The surface that this binder covered was mostly loop, a patch of cytidine deaminase from Methylobacterium where exposed backbone ran between hydrophobic side chains and several arginines. The binder was a nanobody, and we can follow it through a ranked series of variants, each made from the running best. The structures were modeled, so read every effect on binding as a prediction and none as a measurement.

The target sequence was: MIIVTGQPTLFSDALDRLAEAAAARRAAEHEALLAAAPRYVLPDGTAWRSAGMLGRVRSGYQADQGRRLHVVREEDCDGAATPALCGARPGLSSVGWGEIETAPATCPRCLARLRKAGLRGGSRS

The nanobody started as: EVQLVESGGGLVQPGGSLTLSCAASGFTDELPSIAWYRQAPGKKRELVAGINRGSNTDYMDSVKGRFTISRDNAKNSVYLQMNSLRAEDTAVYYCATYEEDEDEPGMFYVDLWGQGTLVTVSS

Backbone model:
Amino acid sequence: MIIVTGQPTLFSDALDRLAEAAAARRAAEHEALLAAAPRYVLPDGTAWRSAGMLGRVRSGYQADQGRRLHVVREEDCDGAATPALCGARPGLSSVGWGEIETAPATCPRCLARLRKAGLRGGSRS
Amino acid sequence: EVQLVESGGGLVQPGGSLTLSCAASGFTDELPSIAWYRQAPGKKRELVAGINRGSNTDYMDSVKGRFTISRDNAKNSVYLQMNSLRAEDTAVYYCATYEEDEDEPGMFYVDLWGQGTLVTVSS
């Protein structure tokens, strides 16, 4: 049996291509963010990033946002309340760790832990 | 040697209640700030409730109104009363000592962990 082409509608194909293009653009922007952002790999192989605490309100609007960038596990830069390398944790009034930052970590205790592990900080200044 | 030992975990039906205890020993000063954390299989450990040296309390949203943290300094103990338990409350519960960062309010350290007590909420 030969199926003569029932092509998808031109409108449906155009929507699919637009969605694919948008997804590809977002993926490329994410990859560029990761390439620009400092990345700290510890001797145990874990990957860590620069991140700050998001504010105390649950909407993500920051009234009491943390002022330091900490060294935070890469998988935790999405609202987790796990410890930074220095051991500090966001409390119950926070929404957790923010997204990966392109600025290097500034927390002195996190930087001291990196130096103890034999790593230089991802400094830009 | 300073230690935290949790007790009171067990199997309970949904809607039931349990009281967890965190007994501290070996401290030379007053009992410090204590928090309860929990960790369900496959999930990250999460902060459930805390009580500071002044007995000020705070709770995660999903447990407010159901859980109550309290301290008894004479017994060097902190308690977590858990009411109206739900399946999603199933986890290993840990108590921990904590201190708030002076330079970054809303951030805190855990200095010492207990070994944990299992709470299972199941029909």
């Amino acid at each position: 049996m030969i199926i003569v082409t029932g092509q998808p509608t031109l409108f449906s194909d155009a929507l699919d291509r637009l969605a694919e293009a948008a997804a590809a653009r977002r993926a490329a922007e994410h990859e560029a963010l990761l390439a620009a952002a400092p990345r700290y790999v510890l001797p145990d192989g874990t990957a860590w990033r620069s991140a700050g605490m998001l504010g105390r309100v649950r909407s993500g609007y920051q009234a009491d946002q943390g002022r330091r960038l900490h060294v935070v596990r890469e998988e935790d830069c999405d609202g987790a309340a796990t410890p930074a390398l220095c051991g500090a944790r966001p409390g119950l009034s926070s929404v957790g760790w923010g997204e990966i930052e392109t600025a290097p970590a500034t927390c002195p205790r996190c930087l001291a832990r990196l130096r103890k592990a034999g790593l230089r900080g991802g400094s830009r200044s | 040697e300073v230690q935290l030992v949790e007790s009171g975990g067990g199997l309970v039906q949904p809607g039931g209640s349990l009281t967890l205890s965190c007994a501290a020993s070996g401290f030379t000063d007053e009992l410090p700030s204590i928090a309860w954390y929990r960790q369900a299989p496959g999930k990250k450990r999460e902060l459930v409730a805390g009580i500071n040296r002044g007995s000020n309390t705070d709770y995660m949203d999903s447990v407010k109104g159901r859980f109550t943290i309290s301290r008894d300094n004479a017994k060097n103990s902190v308690y977590l009363q858990m009411n109206s338990l739900r399946a999603e409350d199933t986890a290993v519960y840990y108590c921990a000592t904590y201190e708030e960062d002076e330079d970054e309010p809303g951030m805190f350290y855990v200095d010492l962990w207990g070994q944990g007590t299992l709470v299972t909420v199941s029909s």

Residues are numbered sequentially along each chain, without an antibody scheme. At the outset, the nanobody's CDR3 loop supplied most of the interface. Its Gly106 and Phe108 made backbone-to-backbone hydrogen bonds with the target's Gly91 and Arg89, respectively, and its Met107 nestled among largely hydrophobic target residues. From the framework, Lys44 formed a salt bridge with target Asp76, and Leu47 rested against target Gly91 and Leu92.

In the first round, glycine in place of Tyr59, together with asparagine in place of Tyr109, was predicted to impair binding severely. In CDR2, Tyr59 had only grazed the target's Leu92. In CDR3, Tyr109 had lain against target Cys86, Gly87, Ala88 and Arg109, hydrogen-bonding to that arginine. The variant could not be placed reliably on the target. Losing the ring at 109 seemed the likelier cause, though a glycine could also have loosened CDR2.

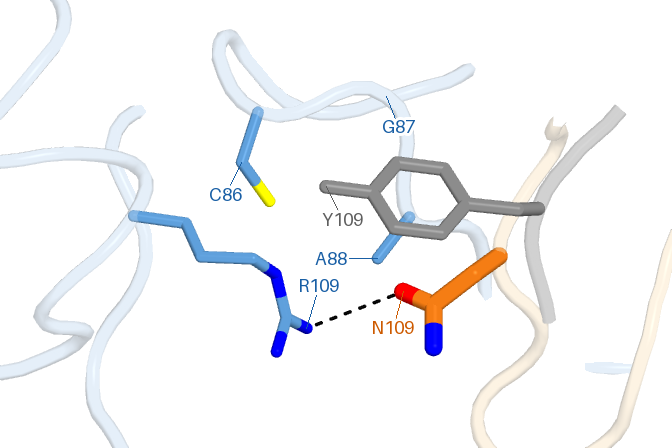
Asparagine in place of Tyr109 near target Cys86, Gly87, Ala88 and Arg109, with the old side chain gray, the new one orange and the target's residues blue. Throughout, dashed lines are the polar contacts of just the one model drawn; the text goes by what most predictions agree on, which may be fewer bonds.

Round two put isoleucine in place of Phe108 and aspartate in place of Tyr109, and ranked higher, becoming the running best. Ile108 kept the backbone bond to target Arg89 and the contact with Gly91, and added packing against Arg89. Asp109 covered less of the target loop than tyrosine had, but still touched Ala88 and formed a salt bridge with Arg109. Either change, or both, could have supplied the gain.

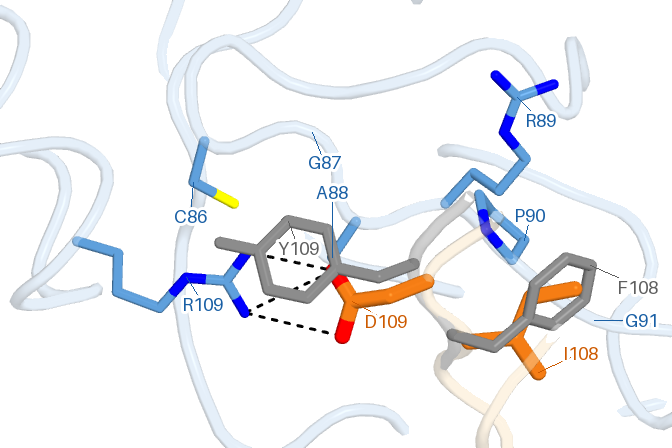
Isoleucine in place of Phe108 and aspartate in place of Tyr109, with target residues Cys86 through Gly91 and Arg109.

Next came leucine in place of Gly50 and tyrosine in place of Ile108, a pair predicted to be highly damaging. Gly50, in CDR2, had just brushed target Leu92, while Ile108 had fitted against nearby Arg89 and Gly91. No convincing bound arrangement emerged. Two larger side chains may have crowded the same target loop, but their effects could not be separated.

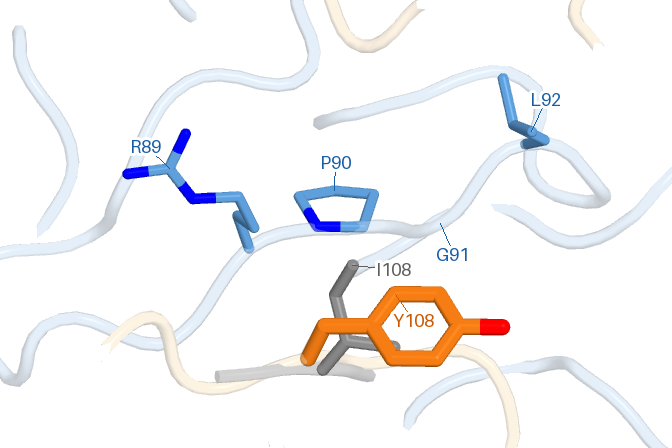
Tyrosine in place of Ile108, beside target Arg89, Pro90, Gly91 and Leu92.

With proline in place of Gly106, round four ranked far lower. The glycine had shared a backbone hydrogen bond with target Gly91, and the variant gave no dependable model of the complex. Proline lacks an amide hydrogen and restricts the backbone, so it probably disturbed that pairing or the loop shape behind it.

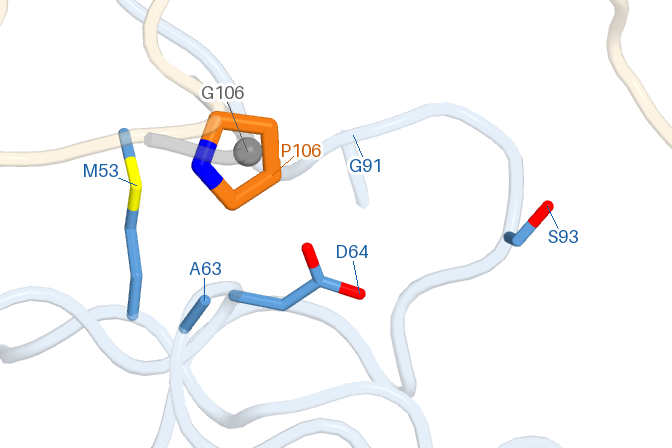
Proline in place of Gly106, with target Met53, Ala63, Asp64, Gly91 and Ser93.

Round five, phenylalanine in place of Met107, was predicted to impair binding greatly. Methionine had been surrounded by the target's Met53, His70, Ala88, Arg89, Pro90 and Trp97. Where the variant would sit was uncertain, but a wide, rigid ring plausibly could not fit a space that suited a flexible chain.

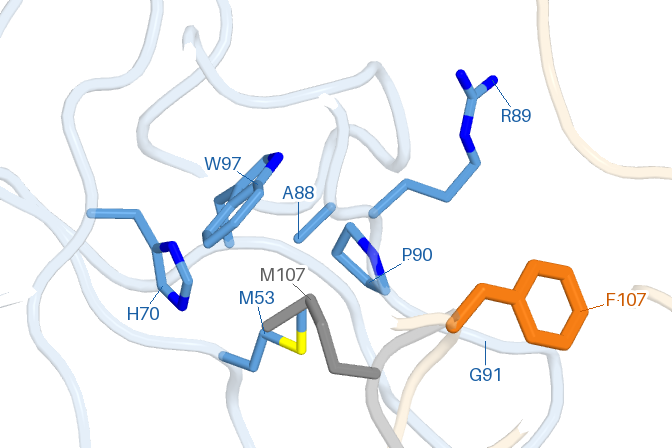
Phenylalanine in place of Met107, among target residues including Met53, His70, Pro90 and Trp97.

In round six, tyrosine in place of Asp109 was predicted to improve binding and was carried forward. The salt bridge to target Arg109 gave way to a hydrogen bond, and the ring lay against Gly87, Ala88 and Arg109. Covering this surface apparently mattered more than matching its charge. The new running best differed from the start only by Ile108, so isoleucine was also favored over phenylalanine there in its own right.

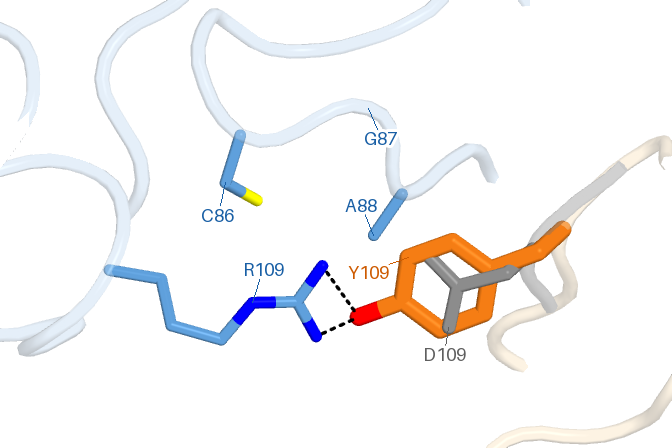
Tyrosine in place of Asp109, with target Cys86, Gly87, Ala88 and Arg109.

Tryptophan in place of Asp103 and valine in place of Gly106 made up round seven, which ranked far lower. Trp103 leaned on target Arg68, which the aspartate had scarcely reached in the running best. Val106 kept the backbone bond to target Gly91 and touched Met53. Elsewhere, the binder's Glu104 gained contacts with target Gly66 and Arg67, while its Met107 lost touch with Pro90. These mostly added contacts did not explain the drop, although strain from replacing the glycine was one possibility.

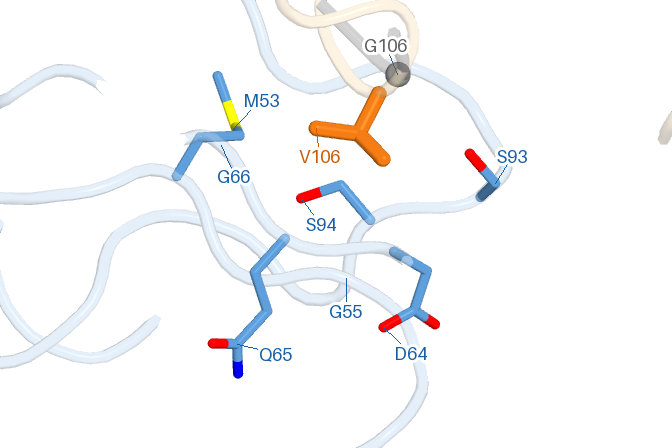
Valine in place of Gly106, with target residues including Met53, Asp64, Gly66 and Ser93.

Round eight tried tyrosine in place of Val110, and it was predicted to be very damaging. The valine had rested against target Arg89, and with tyrosine the nanobody found no well-defined position. That suggested little room for a large ring beside the arginine.

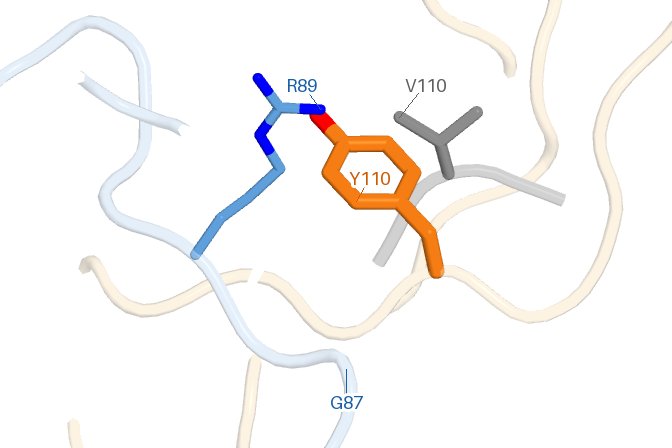
Tyrosine in place of Val110, beside target Gly87 and Arg89.

Phenylalanine in place of Tyr109, in round nine, was predicted to be advantageous and gave the new running best. The ring still covered target Gly87, Ala88 and Arg109. The hydrogen bond to that arginine disappeared, and the binder's Asp103 gained a salt bridge to it. Removing the hydroxyl may have freed the arginine for a charged partner while preserving the packing.

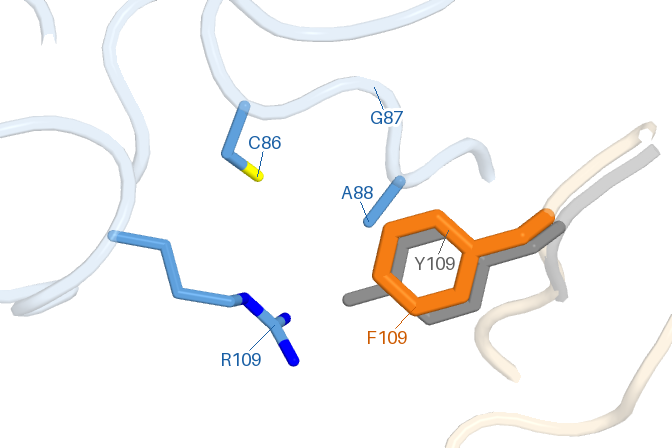
Phenylalanine in place of Tyr109, with target Cys86, Gly87, Ala88 and Arg109.

In round ten, methionine in place of Gly50 was predicted to be tolerated, ranking about level. Where glycine had hardly met target Leu92, methionine reached both Leu92 and Gly91, but the binder's Ile108 lost its own contact with Gly91. Gain and loss may have cancelled, and the running best kept its glycine.

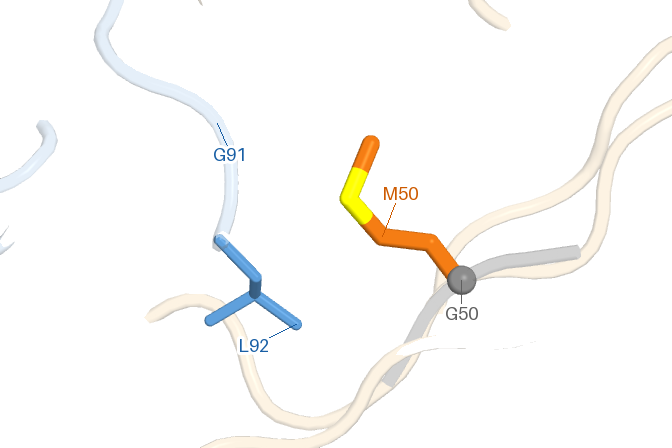
Methionine in place of Gly50, beside target Gly91 and Leu92.

Round eleven combined glutamate in place of Asp103 with threonine in place of Ile108, and ranked lower. Glu103 preserved the salt bridges to target Arg68 and Arg109. Thr108 kept the backbone pairing with target Arg89 and added a hydrogen bond to that backbone, but gave up the packing against Arg89 and Gly91. That loss looked the likelier cause, and new framework contacts from Lys44 and Trp113 did not make up the difference.

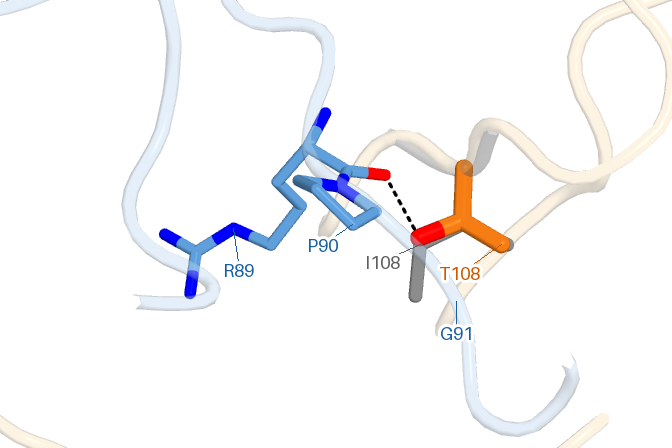
Threonine in place of Ile108, with target Arg89, Pro90 and Gly91.

Histidine in place of Glu104, alongside glutamine in place of Ile108, was predicted to impair binding sharply in round twelve. Glu104 had lain against target Arg68 and hydrogen-bonded to His70, and Ile108 had provided nonpolar contact with Arg89 and Gly91. With no trustworthy complex to inspect, the cost could have come from removing an acid near an arginine, from making position 108 polar, or from both.

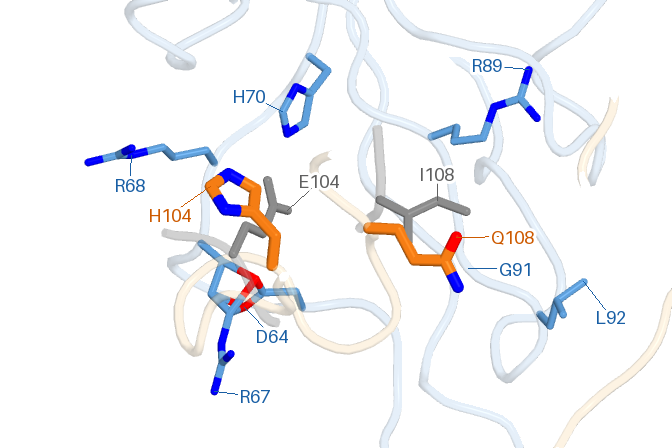
Glutamine in place of Ile108 and histidine in place of Glu104, with target residues including Arg68, His70, Arg89 and Gly91.

Round thirteen brought serine in place of the binder's Arg53 and leucine in place of Met107, which were predicted to be tolerated but left the running best unchanged. Neither residue at that CDR2 position made steady contact with the target. Leu107 met the same target residues as methionine had, although the binder's Glu104 slipped away from target Arg68. An aliphatic chain of similar size seemed to fit where phenylalanine had not.

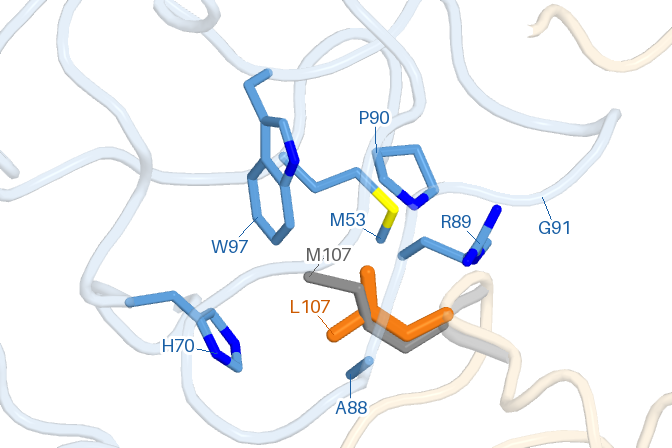
Leucine in place of Met107, among target residues including Met53, His70, Pro90 and Trp97.

On its own, threonine in place of Ile108 ranked lower in round fourteen. It again traded packing against target Arg89 and Gly91 for an extra hydrogen bond to the Arg89 backbone, while the binder's Trp113 gained contact with that arginine. Both side chains branch at the beta carbon, so the comparison pointed to isoleucine's larger nonpolar surface as the useful feature.

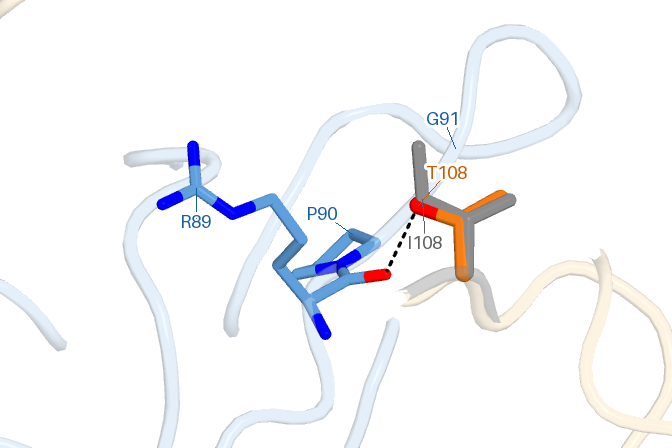
Threonine in place of Ile108, beside target Arg89, Pro90 and Gly91.

Round fifteen, with phenylalanine in place of Gly50 and leucine in place of Pro105, was predicted to be damaging. Phe50 pressed against target Leu92, which glycine had only skimmed, and position 105 in CDR3 stayed at the fringe of target Met53. The contacts offered no clear explanation, though the proline may have helped hold the loop's shape.

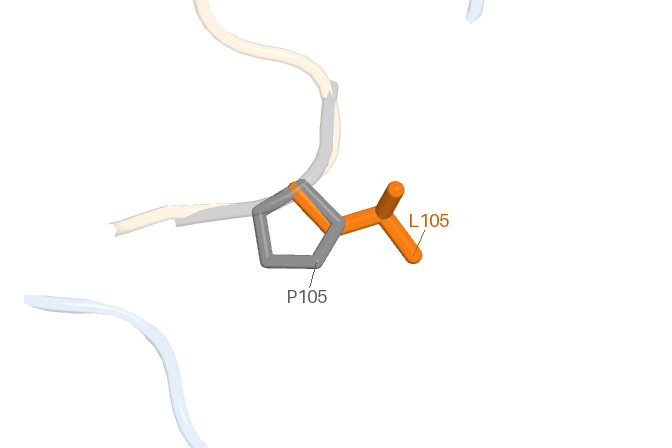
Leucine in place of Pro105, with no target residue near enough to be drawn.

The best design overall was therefore the one from round nine, with isoleucine in place of Phe108 and phenylalanine in place of Tyr109. It ranked far higher than the start, and its interface was predicted with confidence.

Its sequence was: EVQLVESGGGLVQPGGSLTLSCAASGFTDELPSIAWYRQAPGKKRELVAGINRGSNTDYMDSVKGRFTISRDNAKNSVYLQMNSLRAEDTAVYYCATYEEDEDEPGMIFVDLWGQGTLVTVSS

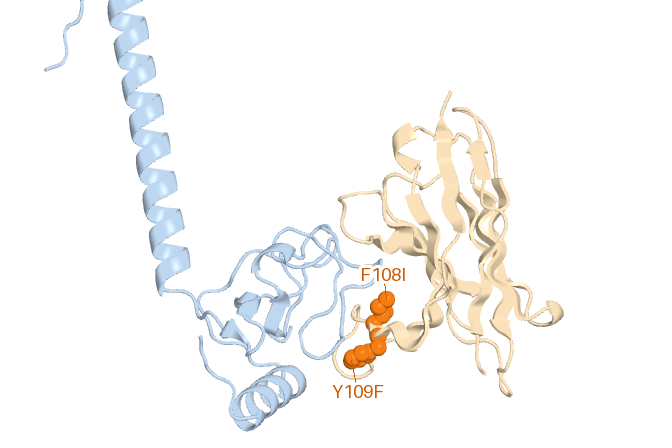
The whole final complex, with the target pale blue, the binder pale orange and the side chains that differ from the start as orange spheres.

So what did this target want from a binder? The predictions favored a CDR3 that paired its backbone with target Arg89 and Gly91 and carried closely fitting side chains: glycine at 106, methionine or leucine at 107, isoleucine at 108, an aromatic ring at 109, preferably phenylalanine, and a compact valine at 110. Around that core, the favored design set Asp58, Asp101, Asp103 and Glu104 against the target's Arg56, Arg68 and Arg109, while framework Lys44 met target Asp76 and Asp78 and Leu47 covered target Gly91 and Leu92. The predictions argued against proline at 106, aromatic bulk at 107 or 110, and trading nonpolar contact at 108 for an extra hydrogen bond.